Side-chain swaps in a nanobody against citrate lyase subunit gamma

The target is citrate lyase subunit gamma from an unclassified Oceanispirochaeta, possibly a single domain of it.

Target sequence: MQRSSDLETSAGSTGKSDVLVTVQRIKGDLKIELKSTLKNLYSESQKLIIKDTVNKLKEDHLLISVEDNQALDFVLKARLKAAVSALQRTEESS

Starting nanobody, numbered sequentially along the chain: DVQLQASGGGSVQAGGSLRLSCVASQNIFSKFSMGWYRQVPGSQRERVALIASDDAYYAGSVEGRFTISRDNAKNSIYLQMNNLKPEDSAVYYCRAFAGGLYWGQGTQVTVSS

Predicted structure:
Amino acid sequence: MQRSSDLETSAGSTGKSDVLVTVQRIKGDLKIELKSTLKNLYSESQKLIIKDTVNKLKEDHLLISVEDNQALDFVLKARLKAAVSALQRTEESS
Amino acid sequence: DVQLQASGGGSVQAGGSLRLSCVASQNIFSKFSMGWYRQVPGSQRERVALIASDDAYYAGSVEGRFTISRDNAKNSIYLQMNNLKPEDSAVYYCRAFAGGLYWGQGTQVTVSS
């Protein structure tokens, strides 16, 4: 039996001033699920940051799950880049 | 923290059906991405189904045969598995994205020819 593994990768944590970003390959368009301790106050700006970062990495067809605990924008970008890069490496070795 | 408990496994003949259940802790009040994974000893875990908001995603090997669903009132997800094949035999795990990375104890599914 030959199975395709639907892998996921993560970077960061839910600790203070950090963000946990998990990235998974999906068949559909980019999907963002965002949970923040600041609730919906900054969710639209964070979604734009995620979309911009993914576009610059030339990726799509991802489910991006973000659990934010007051991370600064550059932390969010860094965690997202780390998780996407790890996914790409995993896909290259399979 | 979220705690997950998977159940509903068992033995069934090929062509049969099983329904797995996974209950999350009662501290979940919003939608989370949740999924079903399976693992054969010696292999990596494979994602078989994922539910994210109102969308469901499936591994190609189970598409059309498995259905993931969610009951937010019971903090639960389910996996309806129809037309089971011997290659579906594995330990099945559920997972949720909520305050940490949790794998509950798995539930064994065994499909005999």

All structures and binding outcomes here are computed predictions, not experimental findings.

Design 1. Lysine in place of the binder's Leu50 (CDR2), together with leucine in place of Ala98 (CDR3), is a predicted loss for binding relative to the starting design. Neither nanobody settles into a reliable position on the target, so contacts cannot explain the difference or assign it to either swap. The starting design remains the running best.

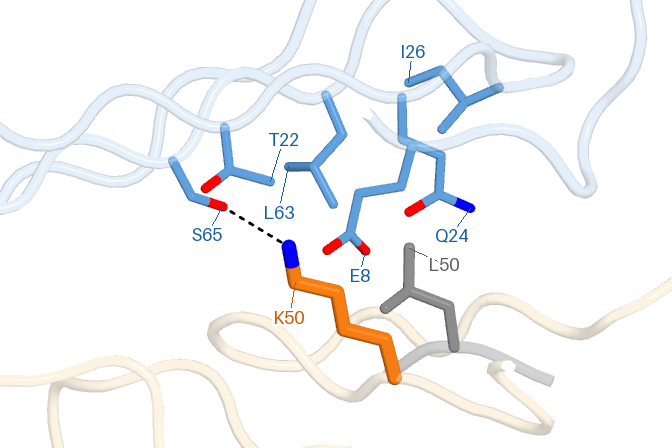
Lysine in place of Leu50, with the old side chain gray, the new one orange, and target residues including Gln24, Leu63 and Ser65 blue. These views use one predicted model apiece and draw its polar contacts as dashes; the discussion ignores those that don't recur across predictions.

Design 2. With tryptophan in place of the binder's Phe97 (CDR3), the hold on the target is expected to tighten greatly. The phenylalanine version has no well-defined binding position, whereas Trp97 lies against the target's Glu33, Leu34 and Lys35 and its Ser65, Val66 and Glu67. The larger indole ring probably bridges these strand segments, covering backbone and the nonpolar parts of long side chains. This design becomes the running best.

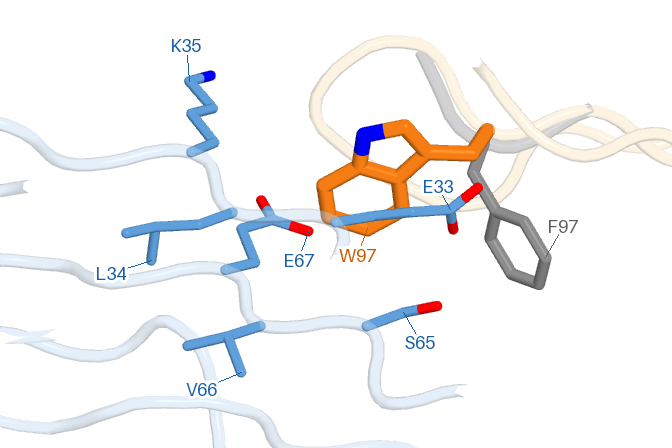
Tryptophan in place of Phe97 beside target residues Glu33 to Lys35 and Ser65 to Glu67, with the old binder laid onto the new pose.

Design 3. The variant with isoleucine in place of the binder's Leu101 (CDR3) probably binds much less strongly than the running best. Leu101 rests against the target's Thr22, but after the swap the nanobody can no longer be placed with confidence. The two side chains are similar in size and hydrophobicity, which suggests that shape matters: isoleucine branches next to the backbone and may fit poorly here. Leu101 stays.

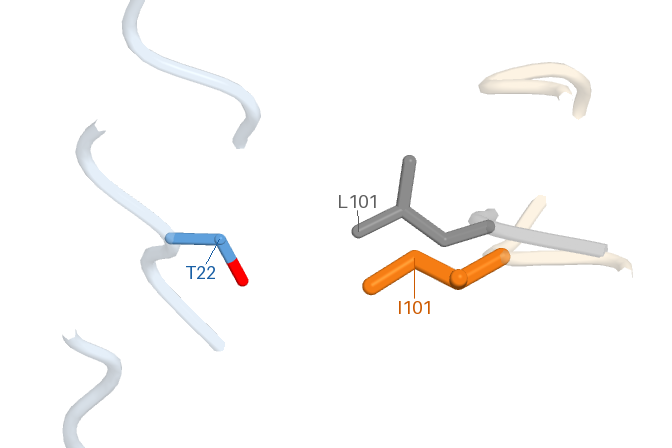
Isoleucine in place of Leu101 near the target's Thr22, with the variant laid onto the earlier pose.

Design 4. Computationally, the binder carrying asparagine in place of Ser33 (CDR1) compares very unfavorably with the running best. Ser33 hydrogen-bonds to the target's Glu33 through both its backbone and its side chain, while the variant lacks a dependable docking position. Asparagine can also form hydrogen bonds, but its bulkier amide may not fit where the short hydroxyl does. The swap is dropped.

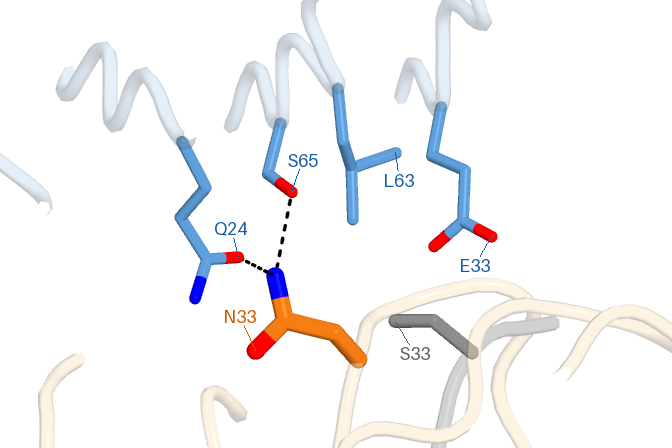
Asparagine in place of Ser33, with the target's Gln24, Glu33, Leu63 and Ser65.

Design 5. With asparagine in place of the binder's Arg95 (CDR3), the modelled grip on the target loosens. Arg95 forms a salt bridge with the target's Glu8. Asn95 makes no lasting contact with the target, and the nanobody docks differently. A short, neutral amide has neither the reach nor the charge to replace arginine, which plausibly accounts for the loss. Arg95 is retained.

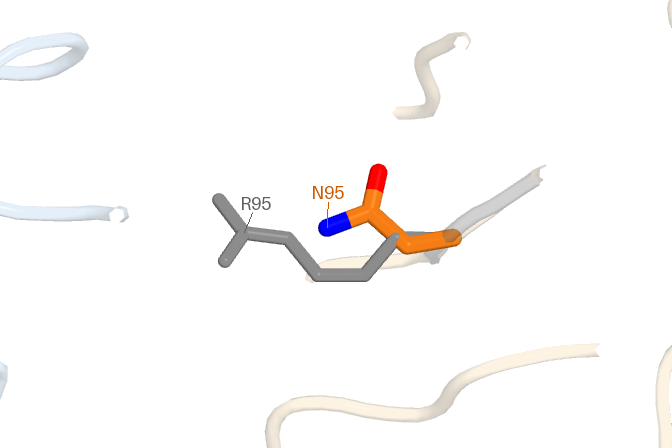
Asparagine in place of Arg95, with the old binder laid onto the new pose and no target residue close enough to draw.

Design 6. Tyrosine in place of the binder's Asp55, together with aspartate in place of Tyr57, both in CDR2, is a large predicted loss for binding. Asp55 forms a salt bridge with the target's Lys31, whereas Tyr55 only leans against Lys31 and Ile26. Asp57 keeps the tyrosine's contact with the target's Ile26 and Lys27 and adds a hydrogen bond to the Lys27 backbone. The nanobody also shifts: its Phe32 reaches the target's Lys35 and Glu67, and the backbone of its Tyr58 bonds to Lys27. In exchange, the binder's Ser33 loses its side-chain hydrogen bond to the target's Glu33, Trp97 leaves that same glutamate, and Ala52 leaves Lys31. The displacement may cost more than the new contacts return, although this design alone cannot separate the swaps. Neither is kept.

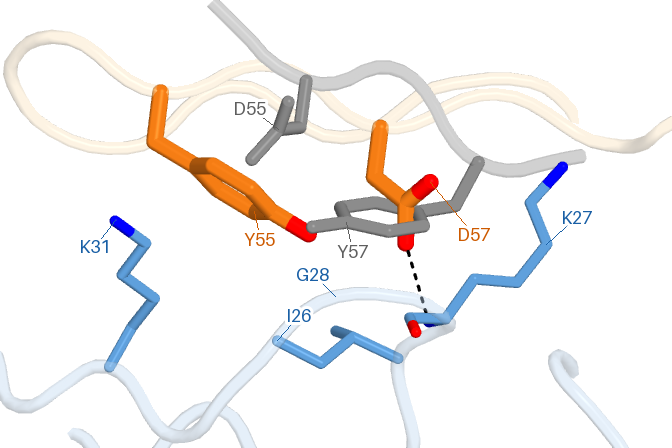
Tyrosine in place of Asp55 and aspartate in place of Tyr57, with the target's Ile26, Lys27, Gly28 and Lys31.

Design 7. With arginine in place of the binder's Gly99 (CDR3), the hold on the target is expected to loosen sharply. Gly99 only grazes the target's Lys35 and Glu67, yet replacing it leaves the binding position uncertain. There may be little room for a side chain, or the loop may need a backbone shape that glycine adopts most easily. The running best is unchanged.

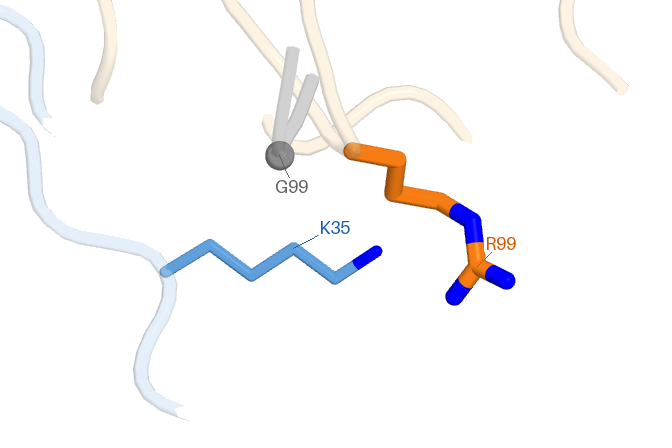
Arginine in place of Gly99 near the target's Lys35, with the variant laid onto the earlier pose.

Design 8. The variant with isoleucine in place of both Arg95 and Leu101 in the binder's CDR3 probably binds much less strongly. No reliable arrangement replaces the one in which Arg95 pairs with the target's Glu8 and Leu101 meets its Thr22. Isoleucine cannot form a salt bridge, but Ile101 alone already gives a large loss in design 3, so the added cost of Ile95 is unknown. Both swaps are discarded.

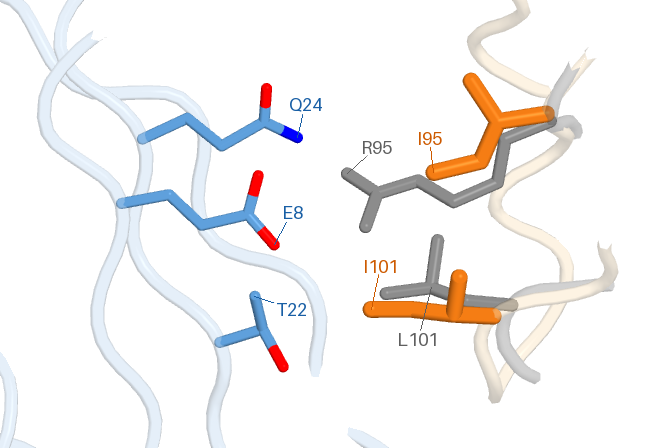
Isoleucine in place of Arg95 and Leu101 near the target's Glu8, Thr22 and Gln24, with the variant laid onto the earlier pose.

Design 9. In the calculations, the binder carrying serine in place of Gly99 binds far less favorably than the running best. Glycine's light contact with the target's Lys35 and Glu67 again gives way to an unresolved complex. Serine is small and neutral, so arginine's length and charge are unlikely to be the whole explanation for design 7. A need for glycine's flexibility or minimal size fits both results, and Gly99 stays.

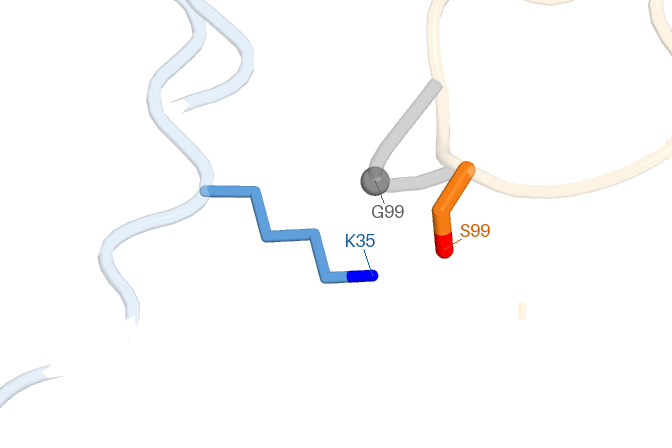
Serine in place of Gly99 near the target's Lys35, with the variant laid onto the earlier pose.

Design 10. With aspartate in place of the binder's Tyr57 as the only swap, the modelled grip on the target tightens. Asp57 stays against the target's Ile26 and Lys27 and adds a hydrogen bond to the Lys27 backbone. A compact carboxylate is a good hydrogen-bond acceptor and may suit this lysine-bearing loop better than an aromatic ring. Elsewhere, the binder's Leu101 gains contact with the target's Ser65, while Asp55 loses its contact and salt bridge with Lys31. The comparison points to Tyr55 as the harmful swap in design 6, probably for reasons beyond the missing salt bridge, which is absent here too. Asp57 joins Trp97 in the running best.

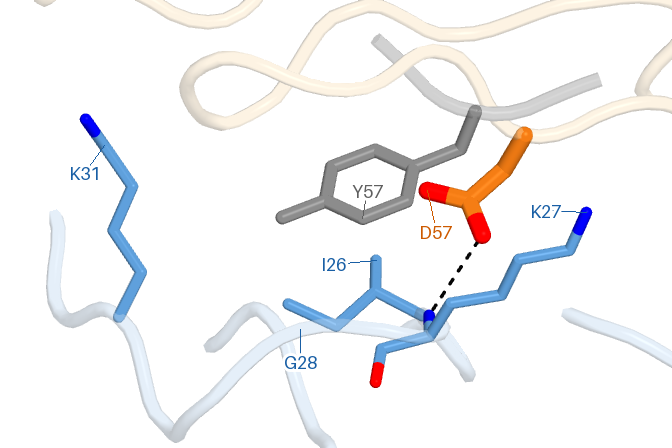
Aspartate in place of Tyr57, with the target's Ile26, Lys27, Gly28 and Lys31.

Design 11. Glycine in place of the binder's Arg95 is a large predicted loss for binding. The swap removes the side chain that pairs with the target's Glu8, and the nanobody no longer finds a well-defined position. Glycine may also make the base of CDR3 more flexible, but the missing salt bridge is the explanation shared with design 5. The swap is not adopted.

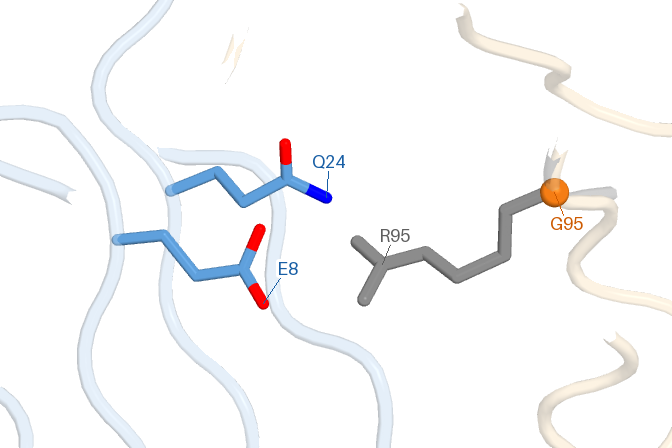
Glycine in place of Arg95 near the target's Glu8 and Gln24, with the variant laid onto the earlier pose.

Design 12. With glutamate in place of the binder's Ser53 (CDR2) and phenylalanine in place of Leu101, the hold on the target is expected to tighten. Ser53 only brushes the target's Lys31, whereas the longer Glu53 lies against it. Phe101 meets the target's Thr22 and Ser65, as leucine does. The binder's Asp55 regains its contact and salt bridge with Lys31, while framework Tyr37 loses a hydrogen bond to the target's Gln24. Extra negative charge near the lysine and a broader ring over the strands could each help, and the gain cannot be assigned to either. Both swaps enter the running best.

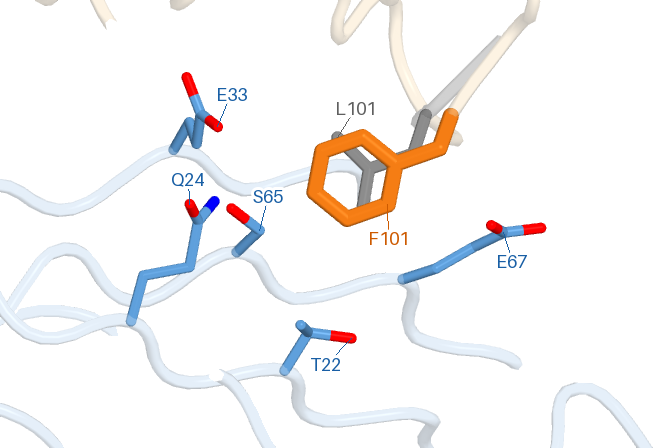
Phenylalanine in place of Leu101, with the target's Thr22, Gln24, Glu33, Ser65 and Glu67.

Design 13. The variant with asparagine in place of the binder's Arg95, now made on the updated running best, probably binds much less strongly. The salt bridge to the target's Glu8 is lost, and this time no credible docking position emerges. The swaps adopted since design 5 apparently do not make up for the missing arginine, which is kept.

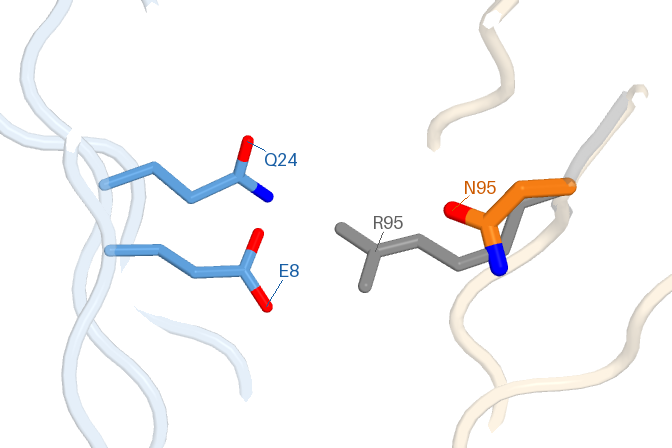
Asparagine in place of Arg95 near the target's Glu8 and Gln24, with the variant laid onto the earlier pose.

Design 14. Computationally, the binder carrying arginine in place of Tyr58 (CDR2) and glutamine in place of Gly100 (CDR3) compares unfavorably with the running best. Neither residue at position 58 makes persistent contact with the target. Gln100 rests against the target's Glu67, which glycine only skims, but the binder's framework Glu63 loses its salt bridge to the target's Lys27. That lost pairing may outweigh the added contact, though it is unclear which swap is responsible. Neither is carried forward.

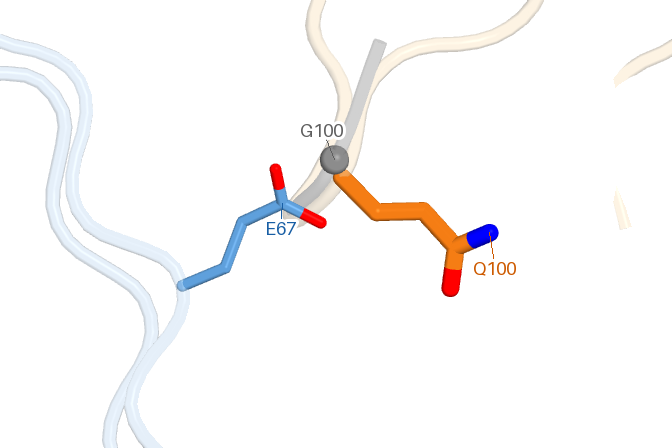
Glutamine in place of Gly100 beside the target's Glu67.

Design 15. With lysine in place of both the binder's Ser33 and its Arg95, the modelled grip on the target loosens greatly. Serine hydrogen-bonds to the target's Glu33 and arginine pairs with its Glu8, but the variant cannot be placed reliably, even though lysine's charge complements both glutamates. Lys33 may be too large, as Asn33 seems to be, and Lys95 lacks arginine's flat, multi-donor guanidinium group. Either could be at fault, and both are dropped.

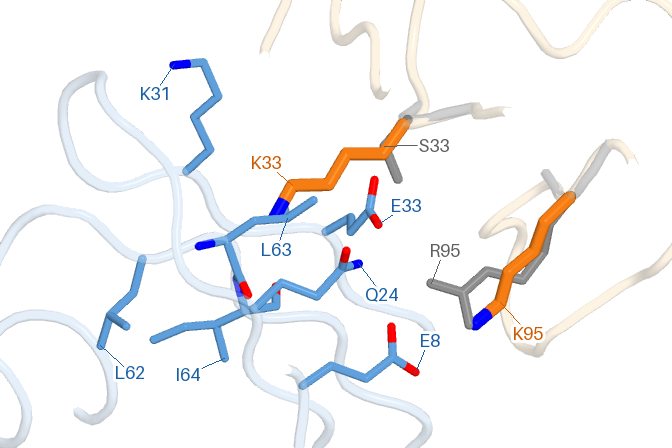
Lysine in place of Ser33 and Arg95 near target residues including Glu8, Gln24, Lys31 and Glu33, with the variant laid onto the earlier pose.

Design 16. Glycine in place of the binder's Tyr58, together with aspartate in place of Gly99, is a large predicted loss for binding. Tyr58 has no stable target contact, Gly99 sits at the edge of the target's Lys35 and Glu67, and the variant's position is undetermined. The result fits a need for glycine at position 99, although removing the Tyr58 ring could also unsettle the nanobody. The running best stands.

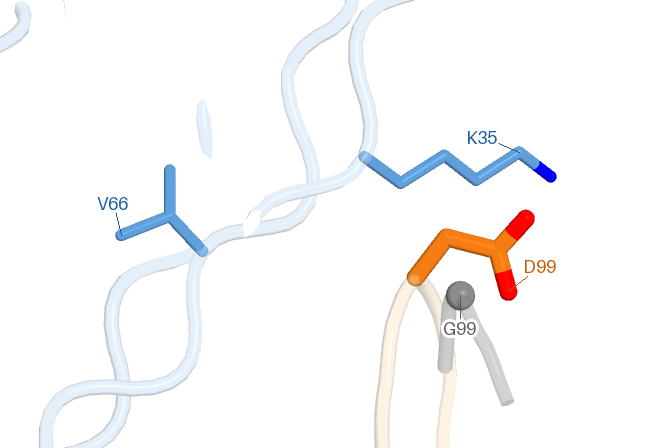
Aspartate in place of Gly99 near the target's Lys35 and Val66, with the variant laid onto the earlier pose.

Design 17. With isoleucine in place of the binder's Glu53 and glutamine in place of Trp97, the hold on the target is expected to loosen sharply. Position 53 moves from the target's Lys31 to its Glu33, which Ile53 touches and hydrogen-bonds through its own backbone. Gln97 bonds to the target's Gln24 and Ser65, giving up tryptophan's broad contact with Glu33 and Ser65 to Glu67. As the nanobody shifts, its Phe32 meets the target's Lys35 and Glu67, and its Arg95 bonds to Gln24. Meanwhile, the binder's Ser33 loses its side-chain bond to the target's Glu33, and Phe101 leaves Ser65. Given design 2, losing the indole is a likely cause, but Ile53 may contribute. Neither swap is kept.

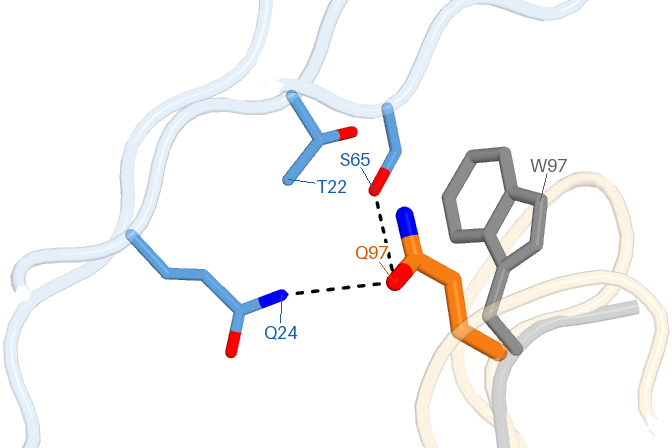
Glutamine in place of Trp97 with the target's Thr22, Gln24 and Ser65, and the old binder laid onto the new pose.

The best design overall is design 12, which differs from the start by Glu53, Asp57, Trp97 and Phe101. It is predicted to bind far better than the starting nanobody, with a confidently modelled interface.

Final sequence: DVQLQASGGGSVQAGGSLRLSCVASQNIFSKFSMGWYRQVPGSQRERVALIAEDDADYAGSVEGRFTISRDNAKNSIYLQMNNLKPEDSAVYYCRAWAGGFYWGQGTQVTVSS

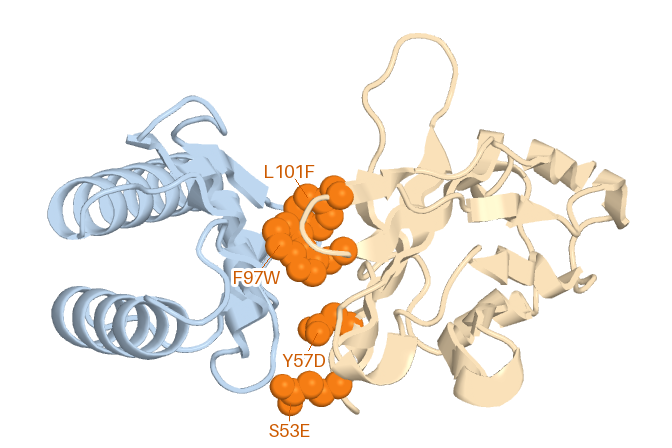
The whole final complex, with the target pale blue, the binder pale orange, and side chains that differ from the start as orange spheres.

On the target's strands, the predictions favor a large aromatic side chain at binder position 97, with tryptophan covering the target's Glu33 and Ser65 to Glu67. They also favor arginine at 95 to pair with the target's Glu8, a small serine at 33 to hydrogen-bond with its Glu33, and glycine at 99. Leucine or phenylalanine suits position 101, over the target's Thr22 and Ser65.

Near the target's Lys27 and Lys31, the predictions favor acidic binder residues. Asp57 bonds to the Lys27 backbone, Glu63 pairs with that lysine's side chain, and Asp55 pairs with Lys31. Glu53 also lies against Lys31, although its benefit is not isolated. Supporting contacts in the model, not tested individually, include the binder's Tyr37 with the target's Glu8, Arg47 with Asp6, Gln24 and Arg25, Leu50 with Leu63, Phe32 with Glu33, and Ala52 with Lys31.

The predictions argue against shortening or neutralizing the binder's Arg95, enlarging Ser33, adding a side chain at 99, or placing isoleucine at 101 or tyrosine at 55. New contacts do not appear to pay when they shift the nanobody and disturb those made by its Ser33 and Trp97.